# Shaping a minibinder against an Hsp20 family protein

The target is an Hsp20/alpha crystallin family protein from Bacillus sp. B1-b2, possibly one domain of it: MVNDHFHLIEKWLQNQSLDPLTSLLDITEFRIDLYESEQEYFIEVLLPSSTENIFLLVEDKTLHIQINTNLNNILEEKNRSILFPIDICNKVLKTDYPRSILEISISKNKYLPTHQNSWQIKC

The starting design is a two-helix minibinder of 68 residues: SSLEEYAGRIRGRYRDRYEEIVEVAEAYMPGFSEGEQARVRSLLAELRVIFDLNAEARIEEYARALAQ

Modelled complex:
């Protein structure tokens, strides 16, 4: 009896045991969690304690996040990019970073009063 | 609070993904032999445990970040 579908399903299920929400970039760069409401995108960034600077850059549909760390004079630059389904250029972007978690919100509908595509946060 | 809200979102995402996986697998199961169906059920049971563990690990990491 040919059972091609069974072997495909079995392999597919075994592959799901890899964590579906953790990307390799969470490990090599820094962890993010992405959420969405009707009006906004939310990005939560887990910052290393050695973080000194954070740069955000919006280009069309893409948010670029750069984190610079300094641990015992070892300087590192880590980067991630998030592609959104809509153009996010000049949309309202807000940040909140109480300690080790940077929260970024991007409005789907509201525009900044003046053109702005980059942000810097010193830690 | 903020941790409880995060935990709810993460547990929900793992649960929703698991339910999607079950739905796909169950659509194929009537065409499988009894032994093949038992294998699929075993894999789904293991996957449920793994998803629960992964959700709690992500929640714990978030809790540690909040405590910093």
């Amino acid at each position: 009896m040919v059972n091609d579908h069974f072997h495909l399903i079995e392999k597919w299920l075994q592959n799901q045991s890899l964590d579906p929400l953790t990307s390799l970039l969470d490990i090599t760069e820094f962890r993010i969690d992405l959420y969405e409401s009707e009006q906004e995108y939310f990005i939560e960034v887990l910052l290393p304690s050695s973080t000194e600077n954070i740069f955000l850059l919006v280009e069309d549909k893409t948010l670029h996040i750069q984190i610079n760390t300094n641990l015992n004079n070892i300087l590192e630059e880590k980067n991630r990019s998030i592609l959104f389904p809509i153009d996010i250029c000049n949309k309202v972007l807000k940040t909140d970073y109480p300690r080790s978690i940077l929260e970024i919100s991007i409005s789907k509908n509201k525009y900044l009063p003046t053109h702005q595509n980059s942000w810097q946060i010193k830690c | 609070s903020s941790l409880e809200e995060y935990a709810g979102r993460i547990r929900g995402r793992y649960r929703d993904r698991y339910e999607e996986i079950v739905e796909v697998a169950e659509a194929y199961m009537p065409g499988f032999s009894e032994g093949e169906q038992a294998r699929v059920r075993s894999l789904l049971a293991e996957l449920r445990v793994i998803f629960d563990l992964n959700a709690e690990a992500r929640i714990e990491e978030y809790a540690r970040a909040l405590a910093q």

The site has three parts. A target helix presents hydrophobic Phe6, Ile9, Trp12 and Leu13 beside Glu10. A stretch from Gln16 to Thr22 offers hydrogen-bond partners, along with nonpolar Pro20 and Leu21. In and around the target's strands, charged Arg31, Asp33 and Glu44 accompany Tyr35, Leu46 and Ile101.

All structures and binding changes here are computed, not measured. Each candidate is built on the best design so far, the incumbent, and compared with it.

## 1. Binder position 13

Tighter or looser binding after p.Arg13Leu? Neither, really, in the prediction. Arginine rests against target Leu21, whereas leucine only grazes it, and binder Tyr14 loses contact with target Pro20. These contacts appear dispensable, and the starting design stays.

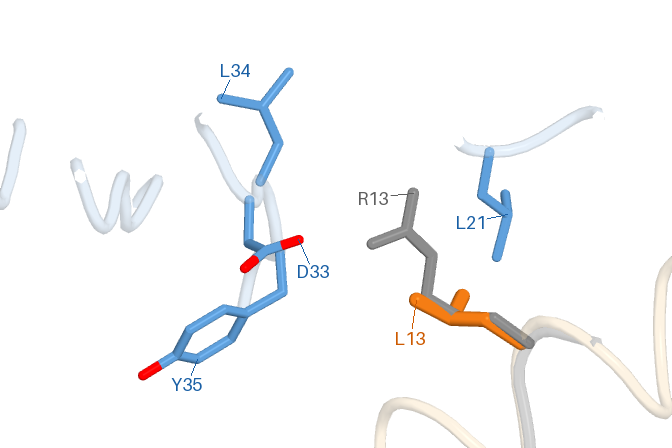
The p.Arg13Leu substitution, with the old side chain gray, the new one orange, and target Leu21, Asp33, Leu34 and Tyr35 blue. Here and below, any dashes link polar atoms that lie close in one sampled model; the text counts only contacts that most of the models share.

## 2. Binder position 36

Does p.Glu36Met disrupt association with the target? No, predicted association is essentially unaffected. Both side chains lie against target Phe6, suggesting that this contact needs no charge. Binder Ser1 gains a hydrogen bond to target Glu44, but the substitution is not kept.

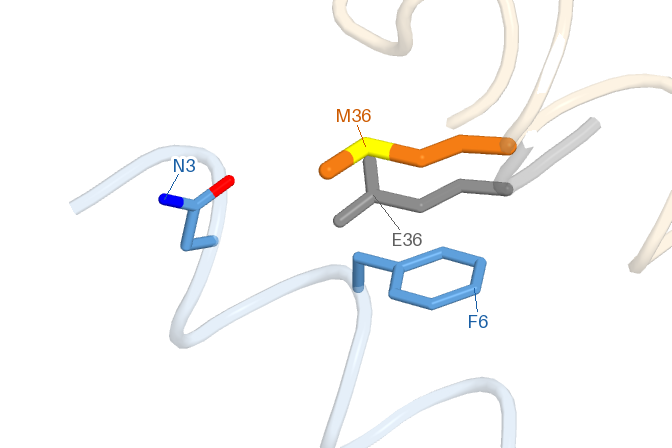
The p.Glu36Met substitution beside target Asn3 and Phe6.

## 3. Binder position 51

With p.Phe51Gln, would the complex be more or less stable? About equally stable, as modelled. The ring's contact with target Pro20 gives way to a hydrogen bond with the backbone of target Gln16, plausibly an even trade. The binder keeps Phe51.

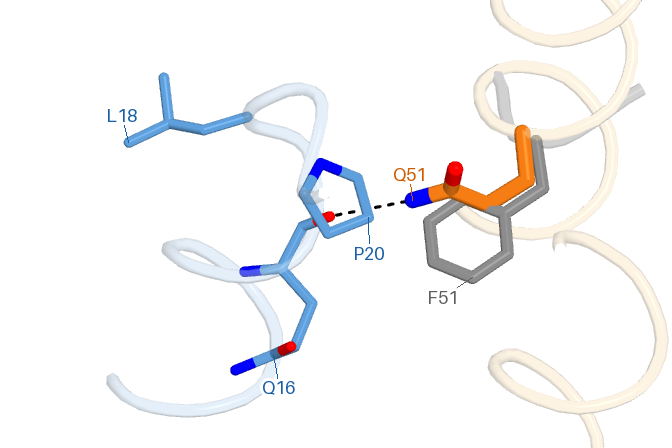
The p.Phe51Gln substitution near target Gln16, Leu18 and Pro20.

## 4. Binder positions 50 and 66

Is binding tighter or looser after p.Ile50Val + p.Leu66Asn? It is predicted to be much the same. The shorter valine hardly reaches target Ser17, and polar asparagine only brushes target Ile101, where leucine packs. Binder Arg58 also loses its hydrogen bond to target Thr22. Both substituted positions seem tolerant, and the incumbent stands.

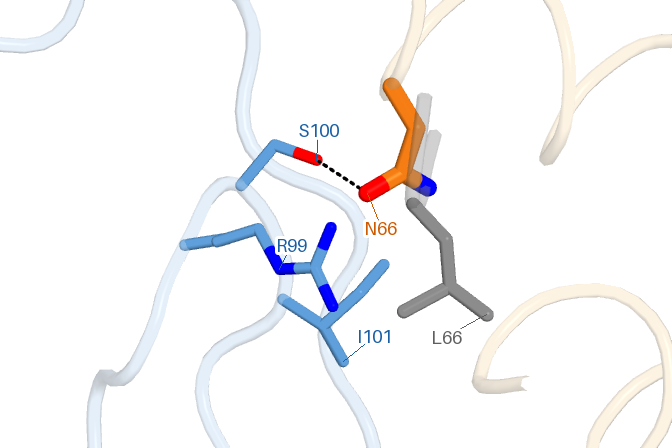
The p.Leu66Asn substitution with target Arg99, Ser100 and Ile101.

## 5. Binder positions 13 and 43

Does p.Arg13Tyr + p.Leu43Tyr disrupt association? Yes, predicted association weakens, and the pair is dropped. In the incumbent, Arg13 meets target Leu21, and Leu43 meets target Glu10 and Leu13. The candidate cannot be placed reliably, so crowding by either ring is only a guess.

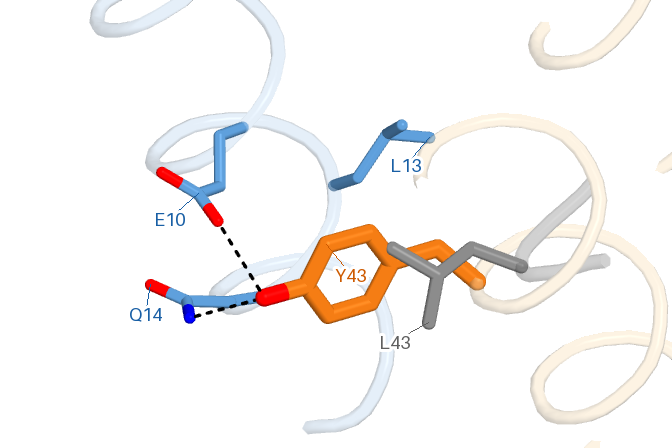
The p.Leu43Tyr substitution with target Glu10, Leu13 and Gln14.

## 6. Binder position 17

Would p.Arg17Gln make the complex more or less stable? Computed stability hardly moves. Arginine's hydrogen bond to target Gln16 dwindles to a glancing contact with glutamine, so that bond seems inessential here. The binder retains Arg17.

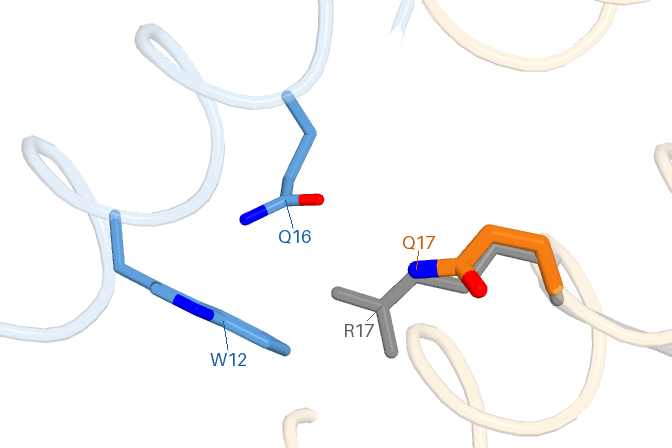
The p.Arg17Gln substitution near target Trp12 and Gln16.

## 7. Binder position 54

Tighter or looser after p.Asn54Gln? Tighter, by prediction, and this becomes the incumbent. Glutamine preserves asparagine's contact with target Asp19 and adds a hydrogen bond to the backbone of target Ser17, probably because its extra methylene extends the amide's reach. Binder Val40 also gains contact with target Leu13.

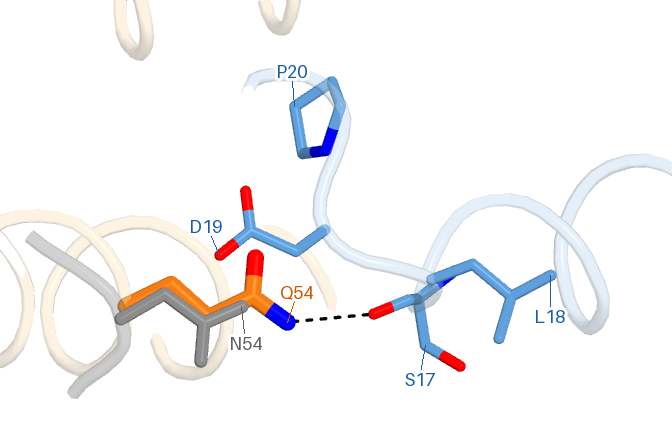
The p.Asn54Gln substitution alongside target Ser17, Leu18, Asp19 and Pro20.

## 8. Binder positions 17 and 51

Does p.Arg17Val + p.Phe51Trp disrupt association? Yes, severely in the model, so neither is kept. The incumbent's Arg17 bonds to target Gln16, and both original residues touch target Pro20. No dependable arrangement emerges for the candidate. Valine's poor fit to helices or tryptophan's bulk could contribute, but their effects cannot be separated.

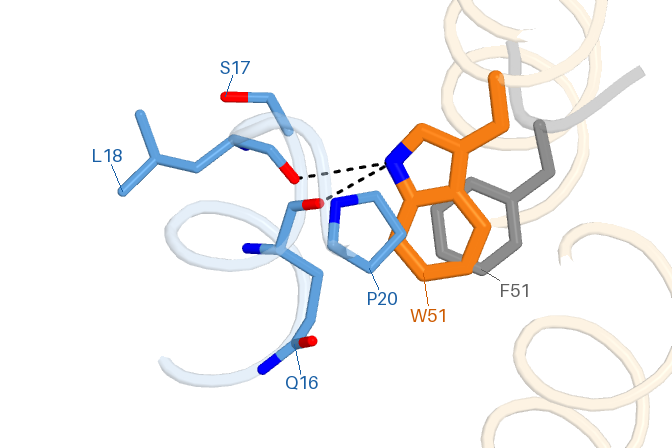
The p.Phe51Trp substitution with target Gln16, Ser17, Leu18 and Pro20.

## 9. Binder positions 36 and 43

If p.Glu36Ile + p.Leu43Asp went in, would the complex be more or less stable? Far less stable, the prediction says, and the incumbent remains. Its Glu36 bonds to target Asn3 and touches Phe6, while its Leu43 lies against target Glu10 and Leu13. Aspartate would put negative charge beside an acid and a hydrophobic side chain, a plausible penalty, though the candidate's placement is uncertain and isoleucine may share the blame.

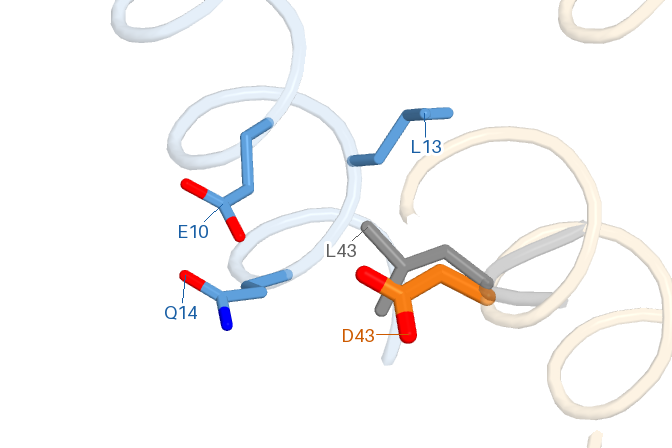
The p.Leu43Asp substitution laid onto the earlier design's pose, with target Glu10, Leu13 and Gln14.

## 10. Binder positions 21 and 54

Tighter or looser binding with p.Ile21Tyr + p.Gln54His? Much looser, as computed, and both are discarded. Tyrosine keeps isoleucine's contacts with target Trp12 and Gln16 and adds a hydrogen bond to the latter. Histidine bonds to the target backbone at Asp19 as well as Ser17. However, binder Tyr6 and Arg17 lose their bonds to target Arg31 and Gln16, respectively, so the larger rings may unsettle the wider fit.

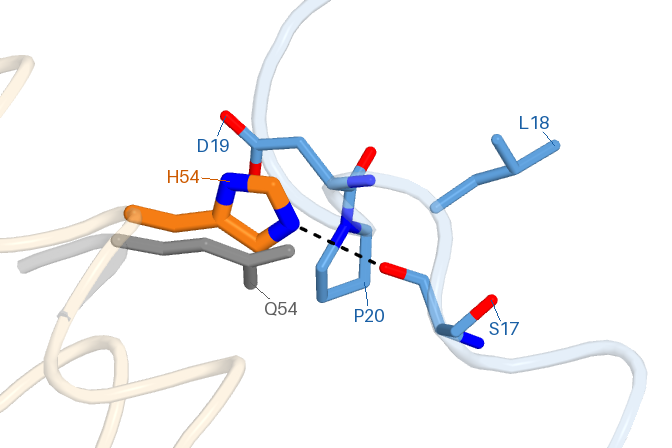
The p.Gln54His substitution beside target Ser17, Leu18, Asp19 and Pro20.

## 11. Binder positions 4 and 40

Does p.Glu4Ala + p.Val40Ile disrupt association? No, association is predicted to improve, and both enter the incumbent. Position 4 has no lasting target contact either way. Isoleucine, like valine, meets target Phe6 and Leu13, perhaps filling the space better. Binder Ser1 also gains hydrogen bonds to target Tyr35 and Glu44. Neither substitution can be credited alone.

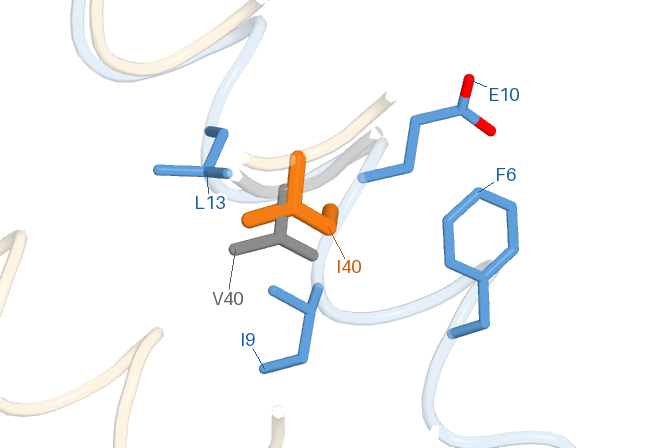
The p.Val40Ile substitution among target Phe6, Ile9, Glu10 and Leu13.

## 12. Binder positions 43 and 62

Would the complex be more or less stable with p.Leu43Ile + p.Tyr62Lys? Much less stable in the model, so the incumbent holds. Isoleucine keeps target Leu13 but loses leucine's contacts with Glu10 and Gln14. Lysine replaces tyrosine's hydrogen bond to target Glu44 with a salt bridge and gives up target Leu46, while binder Ser1 loses its new bonds. The added charge pair apparently cannot offset these combined losses.

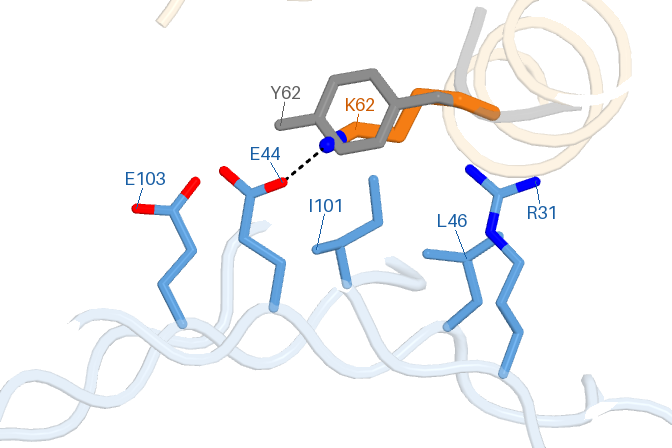
The p.Tyr62Lys substitution with target Arg31, Glu44, Leu46 and Ile101.

## 13. Binder position 28

Tighter or looser after p.Tyr28Ile? Predicted binding is tighter, and the substitution is carried forward. Tyrosine touches target His5 and Ile9, whereas isoleucine touches only Ile9. A compact aliphatic group may suit that hydrophobic neighbour, but the contacts alone do not explain the gain.

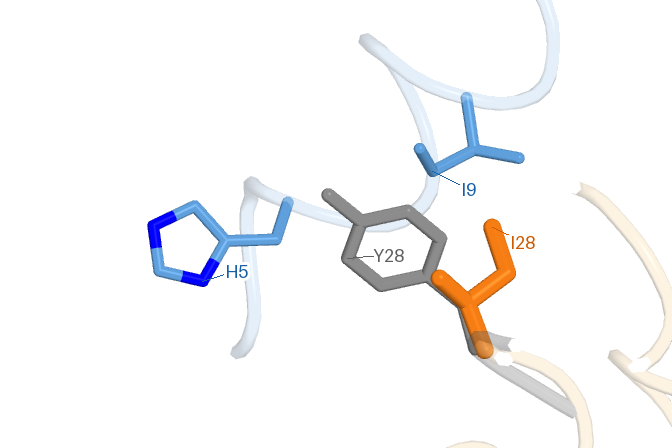
The p.Tyr28Ile substitution next to target His5 and Ile9.

## 14. Binder position 17

Does p.Arg17Leu disrupt association? Yes, modelled association weakens, so arginine stays. Leucine retains contact with target Pro20 but cannot hydrogen-bond to target Gln16. Since glutamine loses that bond harmlessly in an earlier background, polarity may matter more here than the bond itself.

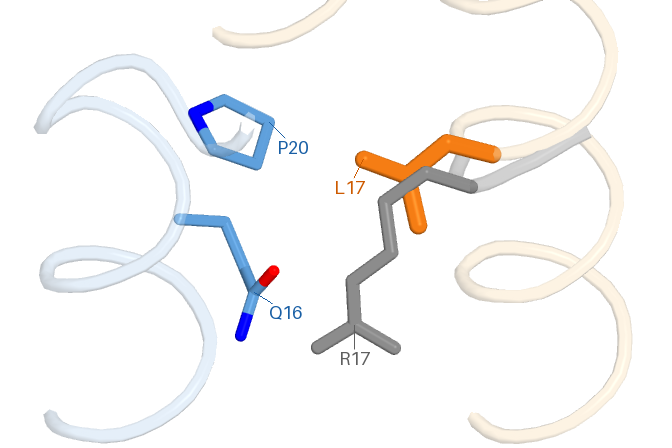
The p.Arg17Leu substitution with target Gln16 and Pro20.

## 15. Binder positions 9 and 47

If the binder took p.Arg9His + p.Leu47Tyr, would the complex be more or less stable? Far less stable, by prediction, and the pair is set aside. Histidine keeps contact with target Tyr35 but loses arginine's salt bridge to target Glu44. Tyrosine gives up leucine's contact with target Gln16 and bonds to the target backbone at Leu13 and Gln14, while binder Gln54 loses its bond to target Ser17. Either substitution could be costly.

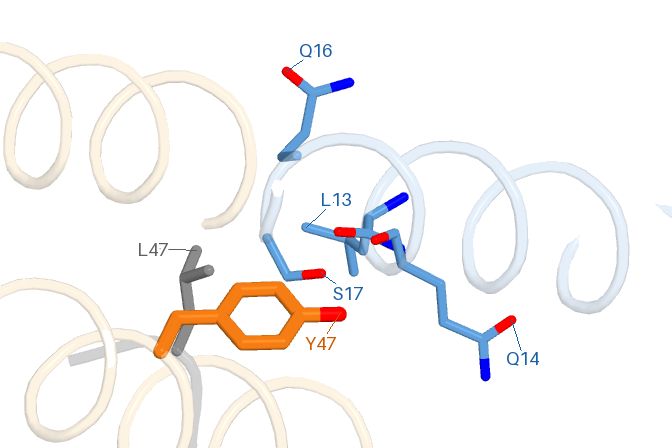
The p.Leu47Tyr substitution near target Leu13, Gln14, Gln16 and Ser17.

## 16. Binder position 9

Tighter or looser binding after p.Arg9Ala? Far looser, as computed, so the binder keeps Arg9. Alanine still touches target Tyr35, but the salt bridge to target Glu44 disappears, as does the backbone bond from binder Ser1 to that acid. This suggests that a long, positive side chain matters here, which also fits the histidine candidate.

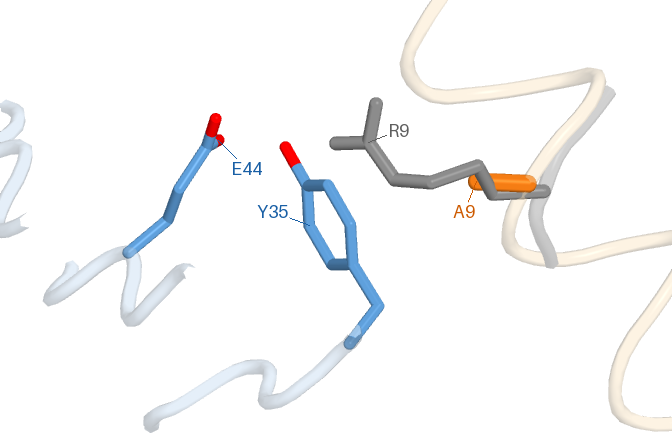
The p.Arg9Ala substitution beside target Tyr35 and Glu44.

## What this target wants

The best design carries p.Glu4Ala + p.Tyr28Ile + p.Val40Ile + p.Asn54Gln and is predicted to bind far better than the start, with a confidently modelled interface: SSLAEYAGRIRGRYRDRYEEIVEVAEAIMPGFSEGEQARIRSLLAELRVIFDLQAEARIEEYARALAQ

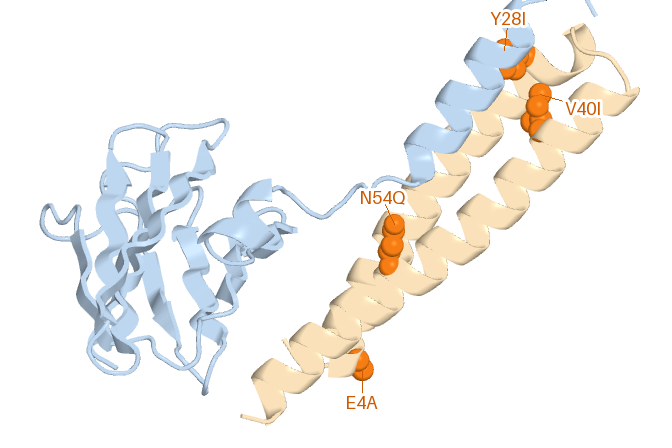
The whole final complex, with the target pale blue, the binder pale orange and side chains that differ from the start as orange spheres.

Against the target helix, the predictions favor aliphatic binder residues: Ile28 on target Ile9, Leu43 on target Leu13, and Ile40 on target Phe6 and Leu13, although Ile40 is tested only together with Ala4. Along the following stretch, they favor glutamine at binder position 54, reaching the backbone of target Ser17, and a polar residue at position 17.

At the strands, they favor binder Arg9 paired with target Glu44 and, less certainly, aromatic Tyr62 over target Leu46 and Ile101. Binder Arg58 forms salt bridges with target Asp26 and Asp33 and looks central, but is never varied.

Binder positions 13, 36, 50, 51 and 66 tolerate some change. The predictions disfavor alanine at 9 and leucine at 17. With evidence only from paired substitutions, they also caution against replacing Leu43, putting lysine at 62, or introducing bulkier rings at 13, 21, 47, 51 and 54, even where these add hydrogen bonds.